# Substitutions in a minibinder against thiamine-phosphate synthase

The target is thiamine-phosphate synthase from Vibrionaceae.

Target sequence: MNTEKTLNPYRLYLVTDDQQDLDTLKNVVSEAVAGGVTMVQVREKQGDVMAFIERAKAVKAILAGTGVPLIINDRVDVALAVDADGVHLGQSDMPAEIARDLIGPDKLLGLSIETEAQLEEADSLPVDYLGLSAIFATPTKTNINKEWGVRREVV

Starting binder sequence: MSAREYRHAKFKANLKRAKERRKRLKEIFREVDESGNDNIELALMKSTKELISDILKMEDIIKSEKGEDAPVTAKDYLDLLESLE

Predicted complex (target, then binder):
């Protein structure tokens, strides 16, 4: 259960792949929750907001009752539309203070950082957690991961 | 020696002396490595600033050795930490 990890200074979270079809996305999220991830971020770089909402709602339905929060990447408007548990921002997205005003004091707000200077600046921001932009590819495989998993591309 | 190389050497020397920090970092990256999903990322509590700074510095070292575009993995962090023992 996630309670054993409340003493850790970190959470493991899945960031979804917007190139997976909806059925694949749903299976990947279900397997990640069974595997012990403690947050799921829906990340969509495509421009179709209705598709983003549809995919976010599908993930929300899978996460219902699990205790795993749903986080929306970048799009505060989508997070509000699906009543997500929080928003995760990059350095070029909406400023954290504005996003906090929009989502309220009780939802989760995360911010990606890449540099020591950004880490220092984050002290004064109303965010709950910081994401590292480094890629953490884990080579451990399960049979299901082999069937649906796509290794994160080289970046 | 470039400025980047100097910073890396200074950080490695400091981390080599910091046994408890290395132990904590190993615990984190072992758990990440064992999680079993390619799209797992690490979200850290804002209050853990020193830990976050260490990870950013280790990433810079790893990229300088593998190439700026090479994938960075939990195993890379573990290998770096083991090299300091």
């Amino acid at each position: 259960m996630n309670t054993e990890k409340t003493l850790n200074p970190y959470r493991l979270y899945l960031v979804t792949d917007d190139q997976q079809d909806l059925d694949t996305l749903k299976n990947v999220v279900s397997e990640a929750v069974a595997g012990g991830v403690t947050m799921v971020q829906v990340r969509e770089k495509q421009g179709d907001v209705m598709a983003f909402i549809e995919r976010a709602k599908a993930v929300k339905a899978i996460l219902a009752g699990t205790g795993v929060p749903l986080i929306i990447n970048d799009r505060v408007d989508v997070a509000l539309a699906v009543d997500a548990d929080g928003v995760h921002l990059g350095q070029s997205d909406m400023p954290a203070e504005i996003a906090r005003d929009l989502i309220g004091p009780d939802k989760l707000l995360g911010l990606s950082i890449e540099t020591e200077a950004q880490l220092e600046e984050a002290d004064s921001l109303p965010v709950d957690y910081l994401g590292l932009s480094a890629i953490f590819a884990t080579p451990t495989k399960t049979n299901i991961n082999k069937e649906w998993g796509v290794r994160r591309e080289v970046v | 020696m470039s400025a980047r190389e100097y910073r890396h050497a200074k950080f490695k020397a400091n981390l080599k002396r910091a046994k408890e920090r290395r132990k904590r970092l190993k615990e984190i990256f072992r758990e990440v490595d064992e999680s079993g999903n390619d799209n797992i990322e690490l979200a850290l509590m804002k209050s853990t600033k020193e830990l976050i700074s260490d990870i950013l510095k280790m990433e810079d070292i790893i990229k300088s050795e593998k190439g700026e575009d090479a994938p960075v993995t939990a195993k890379d962090y573990l290998d770096l930490l083991e090299s300091l023992e």

All structures and binding outcomes here are predicted from models of the complex, not measured.

## Step 1: asparagine 37 to leucine

The binder's Asn37, a loop residue with no steady target contact, becomes leucine. Computed binding goes down sharply. The variant has no reliable pose, so contacts cannot explain the drop, and the starting sequence remains the working design.

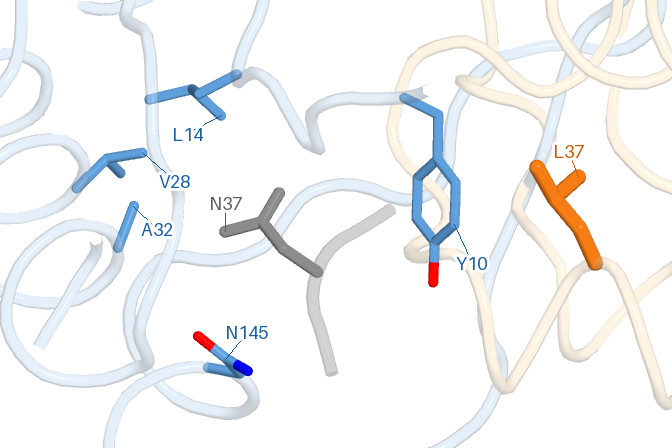
Asparagine 37 to leucine, overlaid on the earlier pose near target Leu14 and Ala32, with the old side chain gray, the new one orange and target residues blue. Here and below, any dashes link polar atoms that lie close in one sampled model; only those that persist from model to model count as bonds in the text.

## Step 2: leucine 42 to tryptophan

Binder Leu42, in the loop between two strands, makes a backbone hydrogen bond with target Leu132. With tryptophan there, computed binding falls steeply. No dependable pose emerges, perhaps because the large ring fits poorly. Leucine stays.

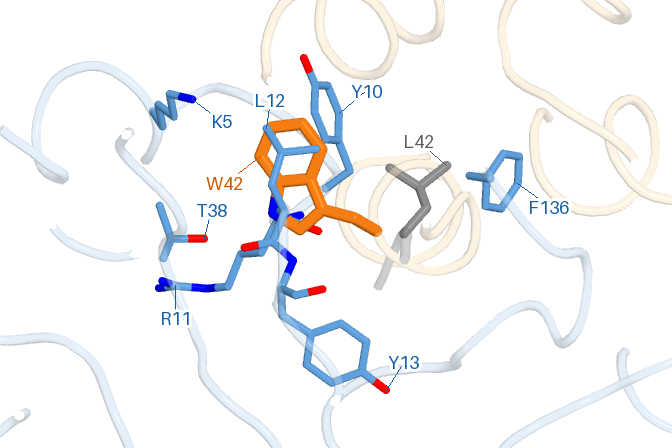
Leucine 42 to tryptophan, overlaid on the earlier pose near target Leu12, Tyr13 and Phe136.

## Step 3: arginine 24 to methionine

Arg24, in the binder's second helix, rests against target Pro9 and is replaced by methionine. Computed binding holds about level. Methionine only grazes Pro9 while a few contacts appear elsewhere, suggesting that arginine is not essential here. The working design is unchanged.

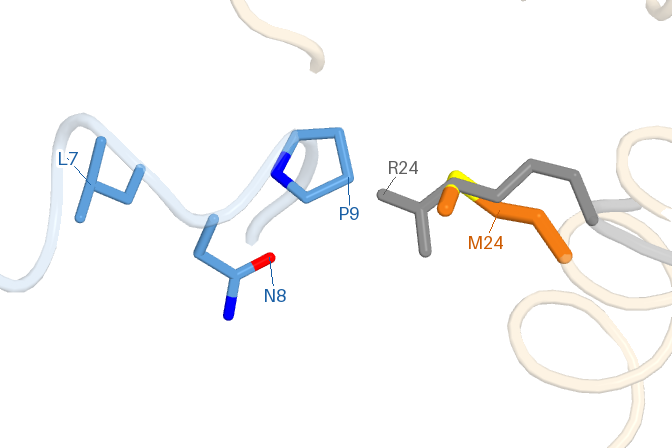
Arginine 24 to methionine, beside target Leu7, Asn8 and Pro9.

## Step 4: glutamate 31 to alanine

Alanine replaces binder Glu31, which hydrogen-bonds to target Tyr10 and packs against Tyr10 and Leu12 from the second helix. Computed binding hardly moves. Alanine scarcely reaches either residue, so those contacts seem to add little in this design. Glutamate is retained.

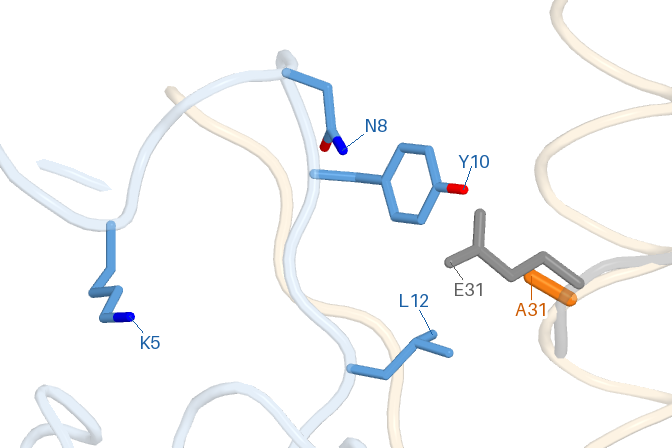
Glutamate 31 to alanine, near target Tyr10 and Leu12.

## Step 5: glutamate 41 to methionine, alanine 70 to glutamate

Glu41, in the binder's first strand, pairs its backbone with target Tyr13 and touches Val15; loop residue Ala70 has no lasting contact. They become methionine and glutamate, respectively. Computed binding goes up sharply, and both enter the working design.

Met41 keeps the backbone bond and packs against target Tyr13, His88 and Gly131, while Glu70 stays off the interface. Binder Asn39 and Glu59 gain hydrogen bonds to target Val15 and Ser133. A flexible nonpolar chain is probably easier to bury here than a charge, though neither substitution is tested alone.

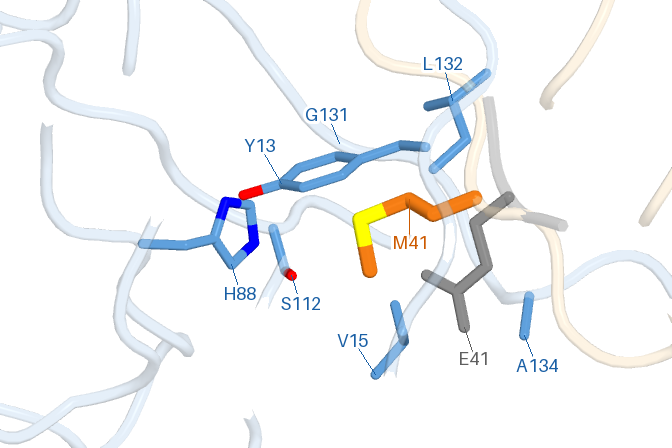
Glutamate 41 to methionine, with target Tyr13, His88 and Gly131.

## Step 6: phenylalanine 29 to histidine

Phe29, in the binder's second helix, lies against target Ile135 and changes to histidine. The result is a large drop in computed binding. The pose is uncertain, but a smaller, polar ring may be a poor partner for isoleucine. Phenylalanine stays.

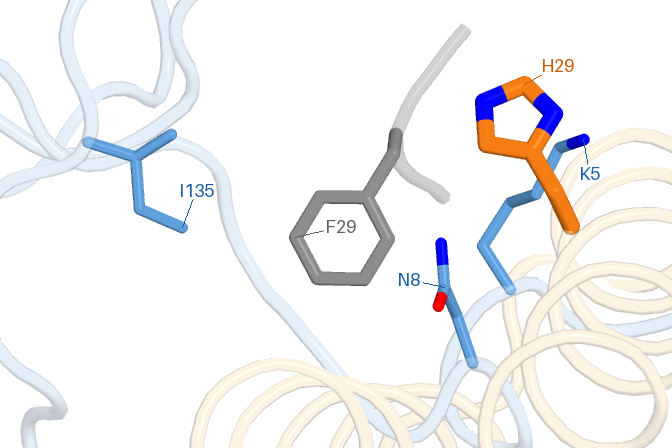
Phenylalanine 29 to histidine, overlaid on the earlier pose near target Ile135.

## Step 7: aspartate 33 to glutamate, lysine 49 to methionine

Binder Asp33, which brushes target Thr138, becomes glutamate. Lys49, in the third helix, becomes methionine; the lysine packs against target Leu119 and forms salt bridges with Glu120 and Asp123. Computed binding goes far down, and neither is kept. No reliable pose results. Losing the positive charge is a plausible cause, but Glu33 may contribute.

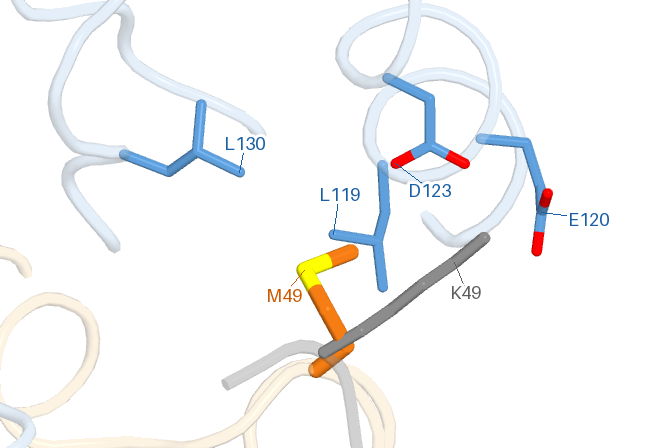
Lysine 49 to methionine, overlaid on the earlier pose near target Leu119, Glu120 and Asp123.

## Step 8: methionine 41 to glutamate, alanine 74 to proline

Binder Met41, packed against target Tyr13, His88 and Gly131, returns to glutamate. Ala74, in the fourth helix and backbone-bonded to target Phe136, becomes proline. Computed binding drops heavily, so both are discarded.

The pose shifts. Glu41 keeps the Tyr13 backbone bond but loses His88 and Gly131, and Pro74 makes no steady contact. This fits a preference for methionine at 41, without separating the two effects.

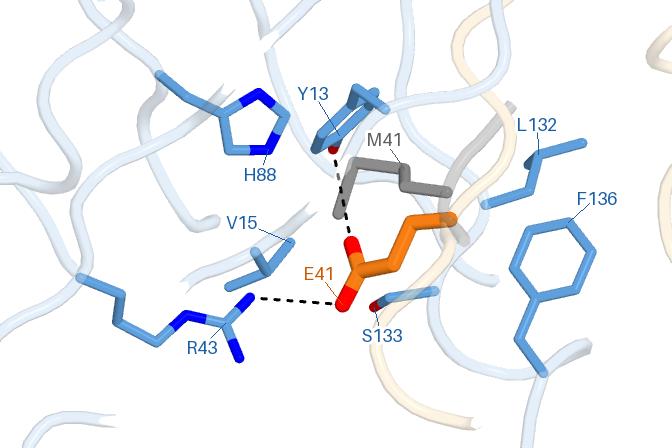
Methionine 41 to glutamate, with target Tyr13, Val15, His88 and Ser133.

## Step 9: asparagine 37 to leucine

Binder Asn37 now lightly touches target Leu14, Ala32, Val37, Phe136 and Ala137, and leucine again replaces it. Computed binding rises steeply, and Leu37 joins the working design.

Leucine packs against target Ala32, and binder Leu42 gains a backbone bond with target Ser133. The same substitution had the opposite effect in step 1, so the substitutions from step 5 probably position this loop where a nonpolar side chain is useful.

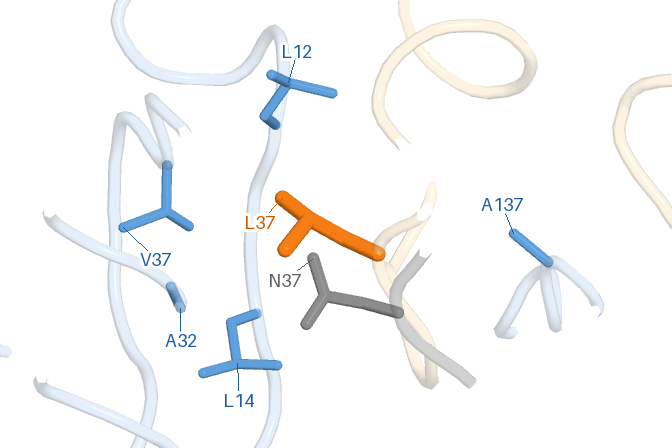
Asparagine 37 to leucine, with target Leu14, Ala32 and Val37.

## Step 10: leucine 42 to tryptophan

Binder Leu42 now has backbone bonds with target Leu132 and Ser133 and packs against Leu132 and Ile135. Tryptophan in its place sends computed binding far down. Only the Leu132 contacts survive, and binder Phe29 also loses Ile135. As in step 2, the ring seems too bulky, and leucine stays.

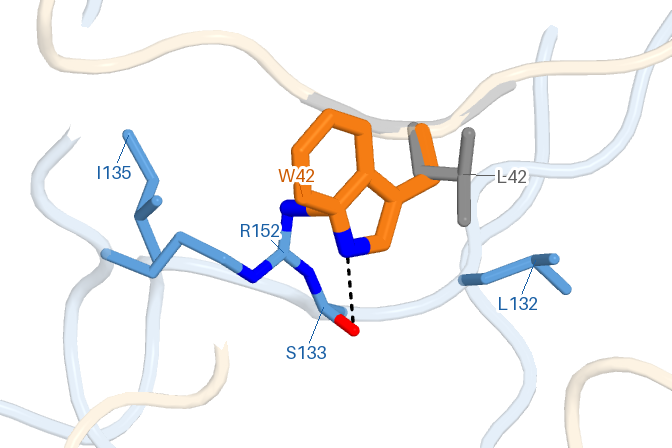
Leucine 42 to tryptophan, with target Leu132, Ser133 and Ile135.

## Step 11: lysine 49 to phenylalanine, proline 71 to asparagine

Phenylalanine replaces binder Lys49, which touches target Leu119 and Asp123 and forms a salt bridge with Glu120. Asparagine replaces loop residue Pro71, which rests on target Phe136. Computed binding falls sharply, and the pair is dropped. There is no trustworthy pose. Charge loss beside an acidic helix may again matter, though Asn71 could share the blame.

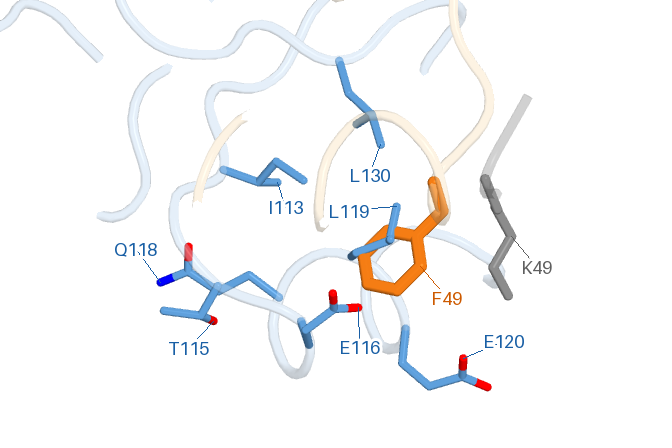
Lysine 49 to phenylalanine, overlaid on the earlier pose near target Leu119 and Glu120.

## Step 12: leucine 37 to glutamine, glutamate 59 to glutamine

Binder Leu37 packs against target Ala32, and Glu59, in the third helix, hydrogen-bonds to target Ser133. Both become glutamine. Computed binding goes down by a wide margin, leaving the working design unchanged.

Gln37 still meets Ala32, but Gln59 only skims Ser133, and binder Glu31 loses a salt bridge with target Arg11. Either a polar group on a nonpolar patch or the lost hydrogen bond could be responsible.

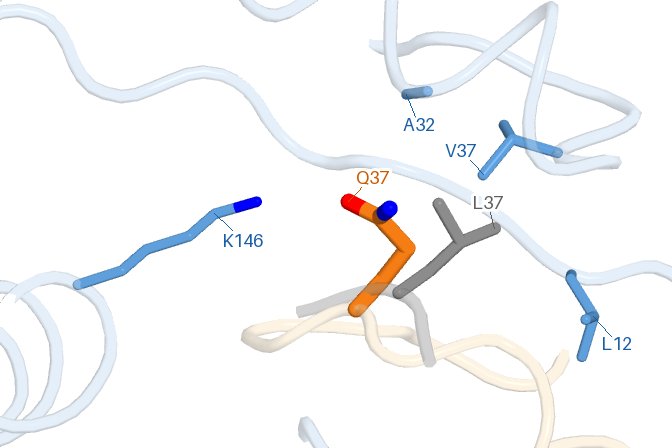
Leucine 37 to glutamine, with target Leu12, Ala32 and Val37.

## Step 13: lysine 46 to aspartate

Aspartate replaces binder Lys46, a loop residue that hydrogen-bonds to the backbone of target Ala122, Asp123, Leu125 and Asp128 and packs against Val127 and Leu130. A large fall in computed binding follows.

Asp46 makes only glancing contact with Asp128 and Leu130. Lysine's amine probably suits the carbonyl oxygens at the end of the target helix, which a short, negative side chain would repel. Lysine stays.

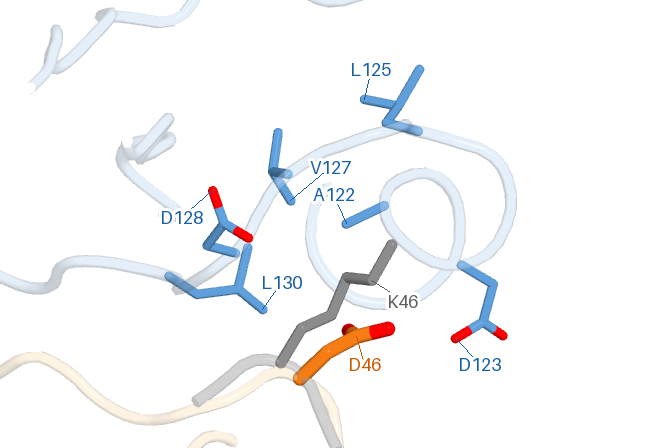
Lysine 46 to aspartate, with target Ala122, Asp123, Leu125 and Asp128.

## Step 14: glutamate 31 to tyrosine, lysine 57 to asparagine

Binder Glu31, now salt-bridged to target Arg11 and touching Leu12, becomes tyrosine. Lys57, which grazes target Glu116 from the third helix, becomes asparagine. Computed binding goes down steeply, and neither is adopted.

Tyr31 keeps Leu12 but loses Arg11, while Asn57 gains a hydrogen bond to Glu116. Since alanine at 31 was tolerated earlier, tyrosine's bulk may matter as well as the lost charge, and an effect of Asn57 cannot be excluded.

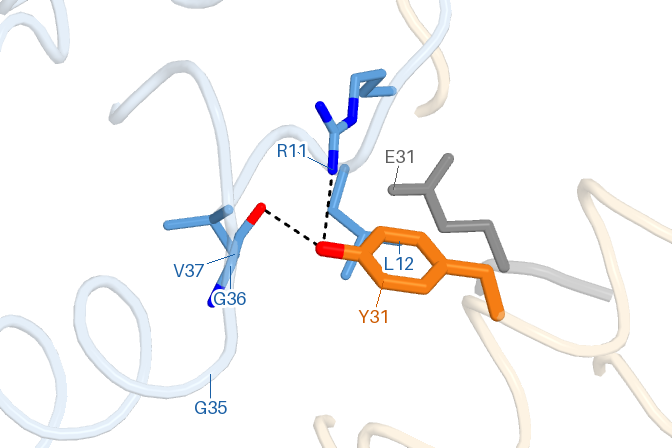
Glutamate 31 to tyrosine, with target Arg11 and Leu12.

## Step 15: methionine 45 to proline, alanine 74 to proline

Met45, in the binder's second strand, lies against target Tyr10, and Ala74 just reaches target Ile135. Both become proline. Computed binding goes up, and both are carried into the working design.

Pro45 keeps the Tyr10 contact. The pose shifts, with binder Pro74, Phe29 and Val32 packing against target Phe136 and binder Asn39 bonding to its backbone. This nonpolar cluster may explain the gain. Pro74 also featured in the drop at step 8, so it cannot take the credit alone.

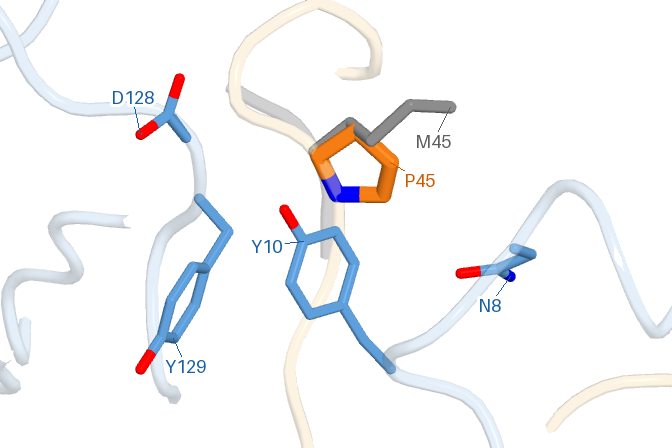
Methionine 45 to proline, with target Tyr10, Asp128 and Tyr129.

## Step 16: serine 35 to leucine, aspartate 38 to tryptophan

Binder Ser35, touching target Leu12 from the second helix, becomes leucine. Loop residue Asp38, which skims target Leu14 and Phe136 to Thr138, becomes tryptophan. Computed binding goes down, and neither is kept.

Leu35 adds target Trp148, and Trp38 reaches Leu14, Ala32, Ile144 and Trp148. However, binder Leu37 loses target Leu12, Ala32 and Val37, suggesting that the larger neighbors displace it.

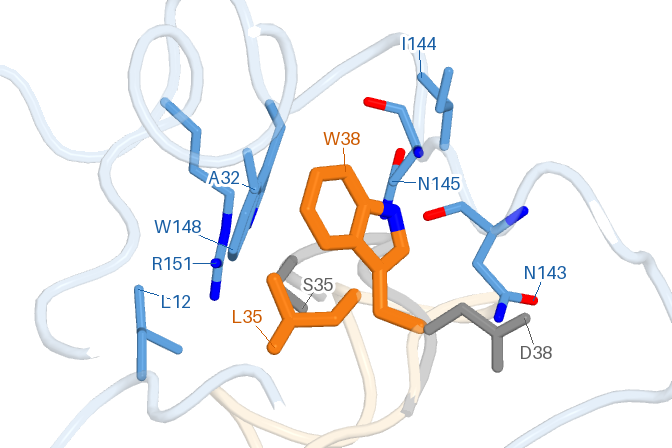
Aspartate 38 to tryptophan and serine 35 to leucine, with target Leu12, Ala32, Ile144 and Trp148.

## The final design and what the target wants

The best design overall comes from step 15. It carries Leu37, Met41, Pro45, Glu70 and Pro74, and its computed binding is far above the start, with a confidently predicted interface.

Final binder sequence: MSAREYRHAKFKANLKRAKERRKRLKEIFREVDESGLDNIMLALPKSTKELISDILKMEDIIKSEKGEDEPVTPKDYLDLLESLE

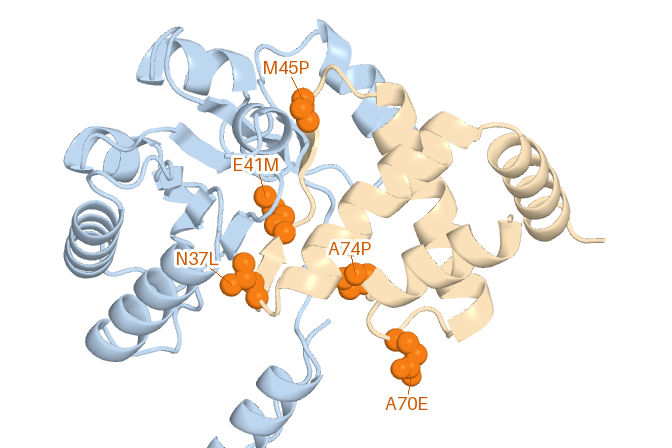
The final complex, with the target pale blue, the binder pale orange and side chains that differ from the start as orange spheres.

The predictions favor a binder whose residues 39 to 44 pair their backbone with target Tyr13, Val15 and the stretch from Leu130 to Phe136. Medium-sized nonpolar side chains suit this region: methionine at 41, leucine at 42 and, once the step 5 pair is present, leucine at 37. Binder Phe29, Val32, Leu42, Pro74 and Tyr77 gather around target Phe136, while Ile52, Ile55 and Leu56 cover the patch formed by target Leu119, Leu130 and Leu132.

Near the target's acidic helix, the models favor lysine at 46 and probably at 49. They argue against aspartate at 46, tryptophan at 42 and histidine at 29 and, less certainly, against glutamate at 41 or added bulk beside Leu37.